# A nanobody against a ribonuclease P protein

The starting design was a 118-residue nanobody, modelled against a helix and neighbouring loops of the ribonuclease P protein component from Betaproteobacteria.

Target sequence: MISSKLPRESRLCGAANYTGRFAAKIRSGHFILLSRENSASIGRIGVSLSKKHIPLAVVRNRVRRQVKELFRTSDCLARSEDLVIRATKEIMKADLVAIKLELTQLWSQRKK

Starting nanobody: QVQLQESGGGLVQPGGSLRLSCAASGSIFSTATFGWYRQVPGKERELVATIFRSGFPLFADSARGRFTISRGNAKNTVYLQMNNLKPEDTAVYYCWSPGATPGETETWGQGTQVTVSS

Predicted complex (target, then binder):
């Protein structure tokens, strides 16, 4: 059953959860989407955004919200898979409208 | 606030090409993202292509492989090259920018008509 809210157990926390081997990588202009199977019975989402690429906290928070919304409104929660979005390029506040589209298209390229 | 003026629309036959231009003024061109939307009567505007300030292009599925987008920083102009045009590409094409700073709103040009018919 998919909740309208993102359950806490579906969040990847801690630096150790962002390391290790990932089975698949998909790239866009400003992001990479990483995936791996997990042993949990639930999908999990992590967002790795550094101050190097995204200096403003308001921008980082907006990107995190957009990624979590994509995860929450998809079938990912019911799968046993970890997904990580990592920023790979500088993102400024002015980019945010177009970044939302980029994330949506990156998300659509994942294997279901 | 940036001001946008489109040009280059017209009537072409299926399979033909057009190059749309969007002249930008009133803002720092090199720090802005630009894009093209199109609108068919009775439908909402849909994104066709975006070019980020980094130069990275983004295309709607309907445009991928047929259209290219570029920016000429010396002329403060964004270009949409449309190749292999189809009747379903008929629409009013609008240049767009999301604004460069927190207080700015998105800006639209007035539109240029593209008609693809035999």
């Amino acid at each position: 059953m998919i909740s309208s809210k993102l359950p806490r157990e579906s969040r990847l926390c801690g630096a150790a959860n962002y390391t290790g081997r990932f089975a698949a990588k998909i790239r866009s202009g400003h992001f990479i989407l990483l995936s791996r199977e997990n042993s949990a019975s639930i999908g999990r989402i992590g967002v790795s955004l550094s101050k190097k690429h995204i200096p403003l906290a308001v921008v980082r928070n907006r990107v995190r919200r957009q990624v979590k919304e994509l995860f929450r409104t998809s079938d990912c929660l019911a799968r046993s898979e970890d997904l990580v979005i990592r920023a790979t390029k500088e993102i400024m506040k002015a980019d945010l409208v177009a970044i939302k589209l980029e994330l949506t298209q990156l998300w659509s390229q994942r294997k279901k | 606030q940036v001001q946008l003026q489109e040009s280059g629309g017209g009537l072409v036959q299926p399979g033909g090409s057009l190059r749309l231009s969007c002249a930008a003024s009133g803002s720092i061109f090199s720090t802005a993202t630009f894009g093209w939307y199109r609108q068919v009567p009775g439908k909402e505007r849909e994104l066709v292509a975006t070019i980020f300030r980094s130069g990275f292009p983004l295309f709607a599925d309907s445009a991928r492989g047929r259209f290219t987008i570029s920016r000429g920083n010396a002329k403060n102009t964004v270009y949409l090259q449309m190749n292999n045009l189809k009747p379903e590409d008929t629409a009013v094409y609008y240049c767009w920018s999301p604004g460069a700073t927190p207080g700015e709103t998105e800006t639209w040009g007035q539109g240029t008509q593209v008609t693809v018919s035999s």

Residues are numbered sequentially along each chain, not by an antibody scheme. All structures and changes in binding described here were computed, and none was checked by experiment.

The binder's CDR2 supplied much of the interface. Its Phe52 lay against the target's loop residue His30 and helix residues Asp95, Ala98 and Ile99, while Arg53 formed a salt bridge with target Glu90. Binder Phe56 covered target Ser28 and Gly29, Leu58 met target Leu101 and Glu102, and the backbone of Phe59 hydrogen-bonded to target Gln105. Framework Leu47 also rested on target Leu101. In CDR3, Trp96 and Pro98 leaned on target Val97, and Pro102 on target Lys93.

Every edit was made in the binder, and each mutant was compared with the working design, the best one up to that point.

## Phenylalanine 52 to histidine, proline 98 to serine

Binder Phe52 bridged the target's His30 loop and helix, and Pro98 touched target Val97. With both replaced, predicted binding was much weaker, and no reliable pose emerged. Two hydrophobic contacts had been handed to polar residues, though their separate costs could not be told apart.

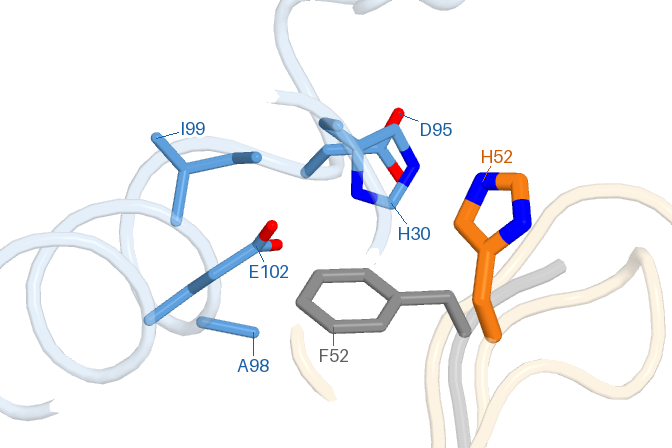
Phenylalanine 52 to histidine, overlaid on the earlier pose near target His30, Asp95, Ala98 and Ile99, with the old side chain gray, the new one orange and target residues blue. These views use one predicted model apiece and draw its polar contacts as dashes; some don't hold up in repeat predictions, and the text doesn't count them.

## Alanine 100 to serine

Binder Ala100 only grazed target Ala94. The edit was predicted to be neutral and was not kept. Serine made no lasting contact with the target, so its hydroxyl apparently had little to offer in this setting.

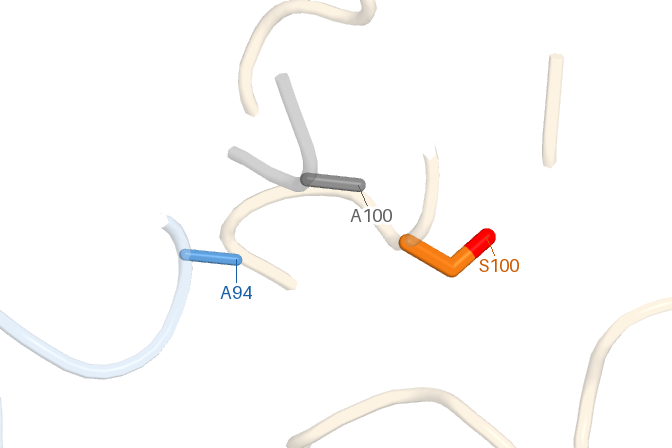
Alanine 100 to serine, beside target Ala94.

## Proline 98 to alanine

The ring of binder Pro98 rested on target Val97. On its replacement the modelled interface improved, and this mutant became the working design. The new alanine packed against target Ala94 instead. Removing proline's ring frees the backbone, which may have let CDR3 settle differently against the helix.

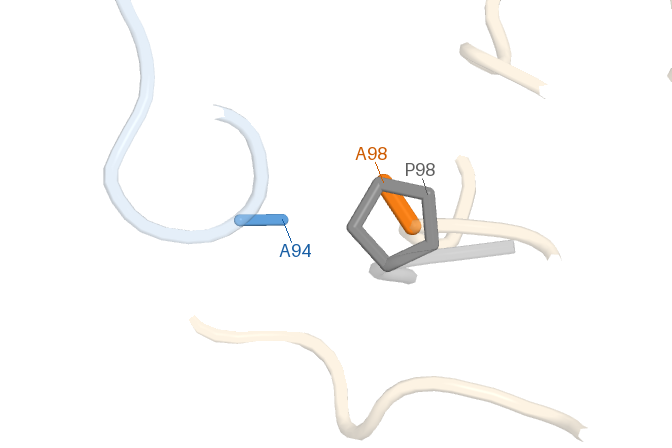
Proline 98 to alanine near target Ala94, with the old binder overlaid on the new pose.

## Phenylalanine 52 to serine, alanine 98 to phenylalanine

Binder Phe52 now contacted target His30, Asp95 and Ala98, while the binder's own Ala98 met target Ala94. The modelled interface deteriorated sharply, leaving no dependable pose. Serine may have left a cavity at one site, or phenylalanine crowded the other, or both.

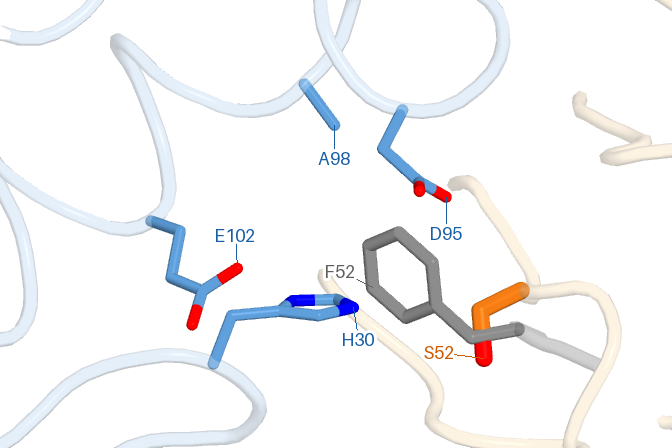
Phenylalanine 52 to serine, near target His30, Asp95, Ala98 and Glu102.

## Alanine 100 to serine, with alanine at 98

In this working design, binder Ala100 had no persistent target contact. Predicted binding was essentially unchanged by serine, and alanine stayed. The new side chain merely brushed target Met92, probably too lightly to matter.

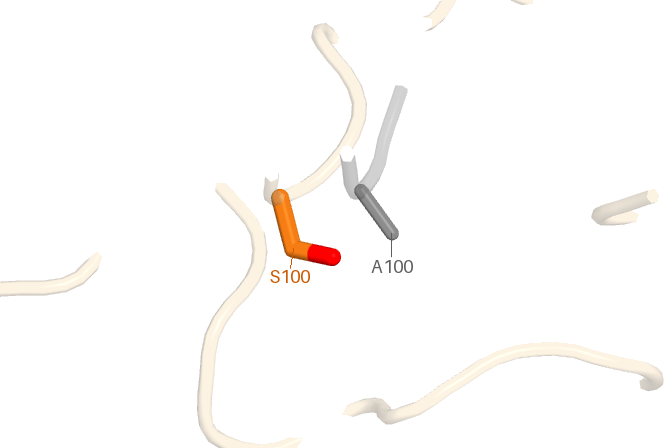
Alanine 100 to serine, with no target residue near enough to draw.

## Threonine 33 to proline, phenylalanine 52 to isoleucine, threonine 101 to serine

Binder Thr33, in CDR1, hydrogen-bonded to target Asp95, which Phe52 also touched along with His30 and Ala98. Binder Thr101 skimmed target Met92. The combination was predicted to be strongly deleterious and gave no trustworthy pose. Altering both of these partners of Asp95 together may have undermined the centre of the site.

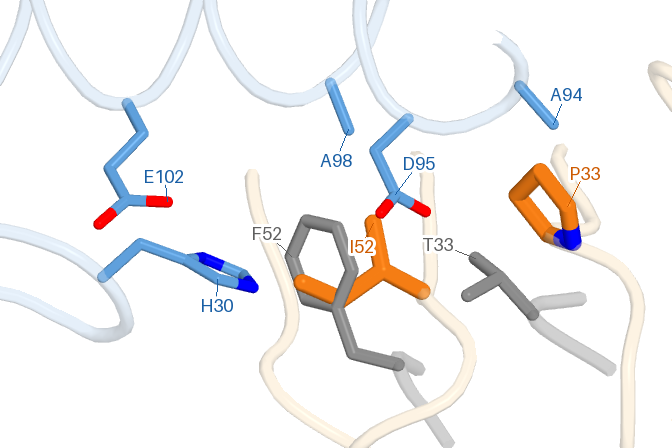
Phenylalanine 52 to isoleucine and threonine 33 to proline, near target His30, Ala94, Asp95 and Ala98.

## Phenylalanine 52 to histidine

Here the binder ring lying against target His30, Asp95 and Ala98 was changed on its own. Predicted binding fell steeply, and the mutant could not be placed with confidence. This edit was therefore enough to disrupt the model. Histidine is also flat and aromatic, but it is smaller and more polar, suggesting that the site needed phenylalanine's broad hydrophobic face.

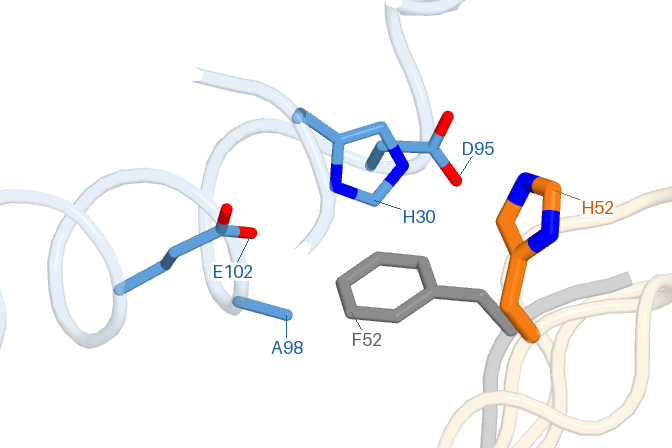
Phenylalanine 52 to histidine, overlaid on the earlier pose near target His30, Asp95 and Ala98.

## Threonine 50 to serine, phenylalanine 52 to isoleucine, alanine 98 to valine

Binder Thr50 and Phe52 both touched target Ala98, with Phe52 extending to His30 and Asp95, and binder Ala98 met target Ala94. The modelled interface deteriorated greatly, and no convincing pose remained. Isoleucine preserved hydrophobicity without the flat ring, so shape may have mattered, although the other edits could have contributed.

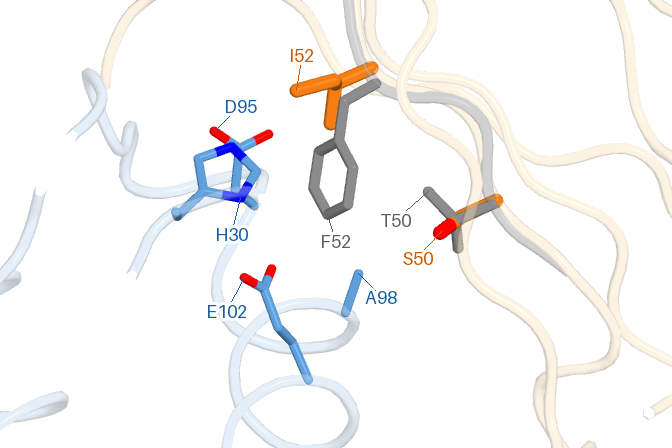
Phenylalanine 52 to isoleucine and threonine 50 to serine, overlaid on the earlier pose near target His30, Asp95 and Ala98.

## Threonine 33 to valine, leucine 58 to valine

Binder Thr33 made its hydrogen bond to target Asp95, and Leu58 lay across target Ala98, Leu101 and Glu102. Predicted binding was stronger, and both valines entered the working design.

Val33 packed against target Asp95, while Val58 kept Leu101 and Glu102 and traded Ala98 for Gln105. Elsewhere, binder Phe56 gained contact with target Glu102 and Trp96 regained target Val97, although binder Asp61 lost a hydrogen bond to target Gln105. Closer packing along the helix may have outweighed the lost hydrogen bonds, but neither edit could be credited alone.

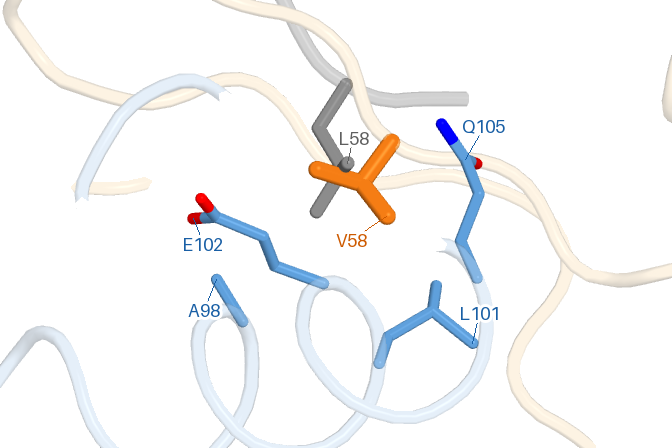
Leucine 58 to valine, near target Ala98, Leu101, Glu102 and Gln105.

## Phenylalanine 56 to tyrosine, glycine 99 to valine, alanine 100 to serine

Binder Phe56 touched target Ser28, Gly29 and Glu102. Gly99 made glancing contact with target Ala94, and Ala100 had no regular partner. Together the edits were predicted to be beneficial, and all were carried forward.

Tyr56 hydrogen-bonded to the backbone of target Gly29 and still packed on Gly29 and Glu102. Val99 only grazed target Ala94, but Ser100 now lay against target Met92 and hydrogen-bonded to the backbone of Lys93 and Ala94. Backbone left exposed in loops and at helix ends is a natural partner for hydroxyl groups. Since serine alone had been neutral, its new contacts probably depended on the changes around it.

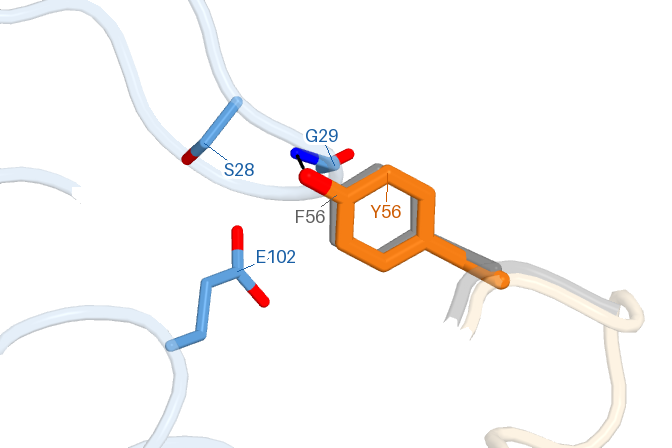
Phenylalanine 56 to tyrosine, near target Ser28, Gly29 and Glu102.

## Phenylalanine 52 to asparagine, tyrosine 56 to lysine

Binder Phe52 sat against target His30, Asp95, Ala98 and Ile99, and Tyr56 spanned target Gly29 and Glu102. Far weaker binding was predicted, with no settled pose. Lysine might in principle pair with Glu102, but any such attraction apparently could not make up for losing both rings.

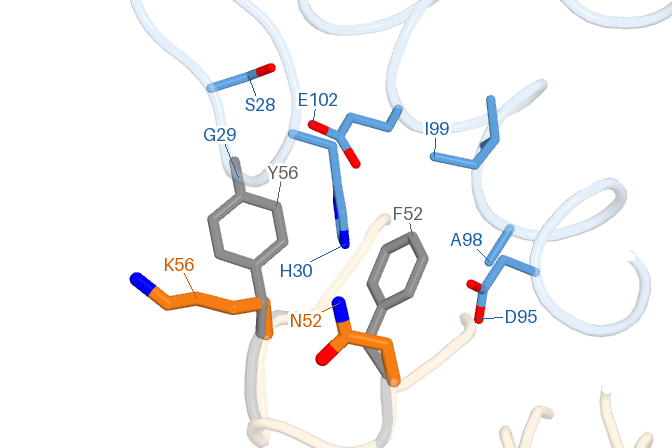
Phenylalanine 52 to asparagine and tyrosine 56 to lysine, overlaid on the earlier pose near target Gly29, His30, Asp95 and Glu102.

## Phenylalanine 52 to tryptophan, phenylalanine 59 to leucine

Binder Phe52 occupied its site between the target's His30 and helix, and Phe59 hydrogen-bonded through its backbone to target Gln105. The pair was predicted to be highly deleterious.

Trp52 nevertheless kept the old contacts, reached target Ile91 and Glu102, and hydrogen-bonded to the latter, while binder Leu47 gained target Val97. However, Leu59 only brushed target Leu101 and Gln105, and binder Arg64 stopped packing on Gln105. The larger ring may have shifted the binder, or leucine may have loosened that end of the interface.

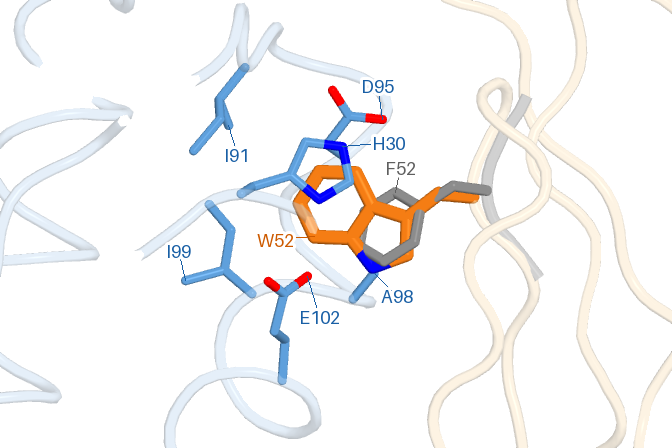
Phenylalanine 52 to tryptophan, near target His30, Ile91, Asp95, Ala98, Ile99 and Glu102.

## Phenylalanine 52 to histidine, tyrosine 56 to asparagine

Binder Phe52 and Tyr56 covered adjacent target loop residues, His30 and Gly29 respectively, and both reached the helix. The modelled interface deteriorated severely and lacked a credible pose. Histidine alone had done as much in an earlier design, so little could be inferred about asparagine.

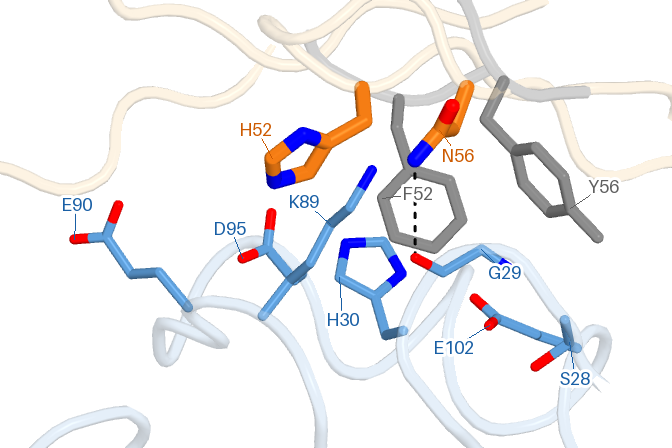
Phenylalanine 52 to histidine and tyrosine 56 to asparagine, near target Ser28, Gly29, His30 and Asp95.

## Valine 33 to alanine, phenylalanine 52 to leucine, serine 100 to asparagine

Binder Val33 and Phe52 shared target Asp95, and Ser100 engaged target Met92 and the backbone of Lys93 and Ala94. Predicted binding dropped heavily, and no pose was reliable. Smaller side chains at 33 and 52 may have thinned the packing, while asparagine may have fitted serine's hydrogen-bonding geometry poorly.

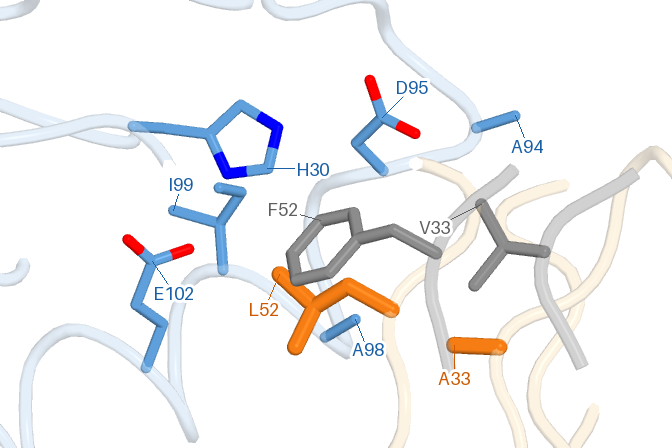
Phenylalanine 52 to leucine and valine 33 to alanine, near target His30, Ala94, Asp95 and Ala98.

## Valine 99 to isoleucine

Binder Val99 lay just within reach of target Ala94. Lengthening it was predicted to be neutral, and valine was retained. Isoleucine made the same faint contact, suggesting that the extra carbon found no target surface to cover.

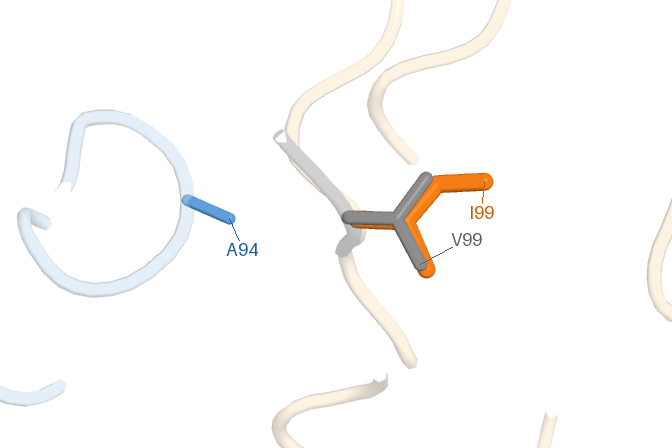
Valine 99 to isoleucine, beside target Ala94.

## Valine 33 to proline, threonine 50 to isoleucine

Binder Val33 rested on target Asp95, and Thr50 on target Ala98. Predicted binding was weaker, so the mutant was set aside.

Pro33 touched target Ala94 instead, and Ile50 kept its predecessor's partner. Binder Arg64 lost its hydrogen bond to target Gln105, binder Ala98 left target Ala94, and Ser100 no longer packed on target Met92. Such scattered losses suggested that the rigid proline or bulkier isoleucine had changed how the whole binder sat.

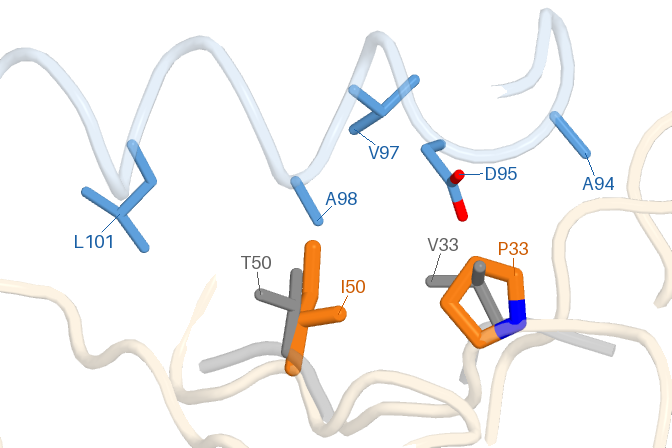
Valine 33 to proline and threonine 50 to isoleucine, near target Ala94, Asp95, Val97 and Ala98.

## Phenylalanine 52 to serine, phenylalanine 59 to tyrosine, serine 100 to tryptophan

Binder Phe52 packed between the target's His30 and helix, Phe59 bonded to target Gln105, and Ser100 engaged target Met92, Lys93 and Ala94. These edits were predicted to be very deleterious, and the pose became uncertain. Losing the central ring could have sufficed, though tryptophan may also have been too large for serine's place.

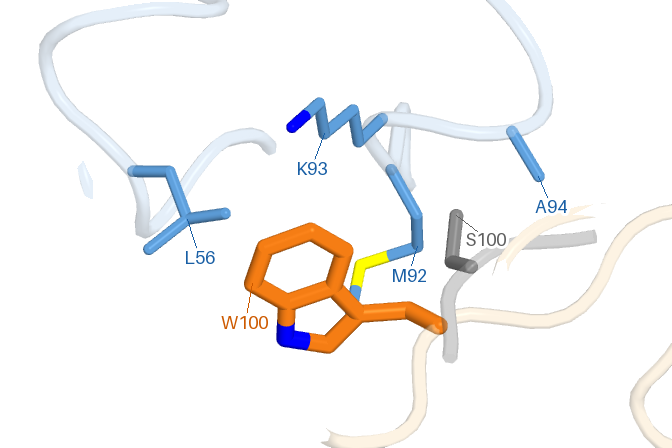
Serine 100 to tryptophan, near target Leu56, Met92, Lys93 and Ala94.

## Threonine 50 to lysine, phenylalanine 52 to leucine

Binder Thr50 and Phe52 converged on target Ala98. The modelled interface deteriorated drastically, with no well-defined pose. Lysine brought a long, charged side chain to a largely nonpolar patch, and leucine lacked the aromatic face. Either could have been responsible.

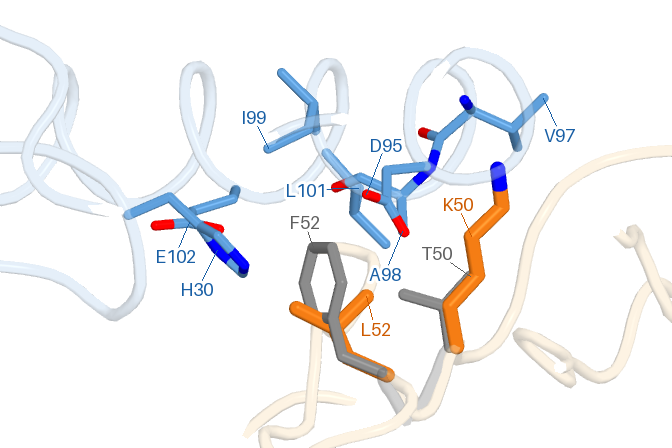
Phenylalanine 52 to leucine and threonine 50 to lysine, overlaid on the earlier pose near target His30, Asp95, Ala98 and Leu101.

## Arginine 53 to isoleucine

Binder Arg53 formed the salt bridge with target Glu90. This single edit made predicted binding much weaker and left no reliable pose. Isoleucine has neither the charge nor the reach of arginine, so the ion pair probably helped fix the binder's position.

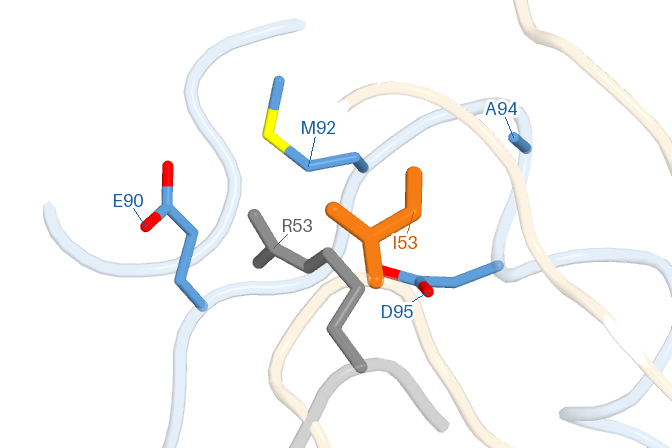
Arginine 53 to isoleucine, near target Glu90, Met92, Ala94 and Asp95.

## The resulting design

The best design carried six edits: threonine 33 to valine, phenylalanine 56 to tyrosine, leucine 58 to valine, proline 98 to alanine, glycine 99 to valine and alanine 100 to serine. Its predicted binding was far stronger than that of the start, although the modelled interface was only moderately certain.

Final nanobody: QVQLQESGGGLVQPGGSLRLSCAASGSIFSTAVFGWYRQVPGKERELVATIFRSGYPVFADSARGRFTISRGNAKNTVYLQMNNLKPEDTAVYYCWSAVSTPGETETWGQGTQVTVSS

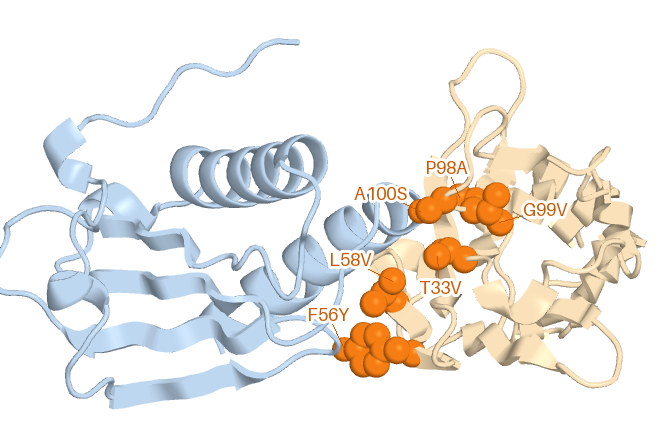
The whole final complex, with the target pale blue, the binder pale orange and side chains that differ from the start as orange spheres.

## What the predictions favored

Above all, the predictions favored keeping binder Phe52 against target His30, Asp95, Ala98 and Ile99, and a long, positive side chain, Arg53, opposite target Glu90. Every mutant lacking Phe52 fared far worse, whether the replacement was polar, aliphatic or a larger ring, though only histidine was tested alone.

Along the target helix, they favored compact side chains: alanine at binder position 98, valines at 33 and 58 (introduced together), and the original Thr50. Binder Leu47 and Trp96 covered target Leu101 and Val97, while Arg64 and the Phe59 backbone held target Gln105. At the edges, the favored combination placed hydroxyl-bearing Tyr56 and Ser100 against target backbone, with valine and isoleucine about equal at 99.

The clearest things to avoid were replacing Phe52 and removing the Arg53 salt bridge. Proline at 33, bulk or charge at 50, and larger residues at 98 or 100 were also suspect, but appeared only alongside other edits.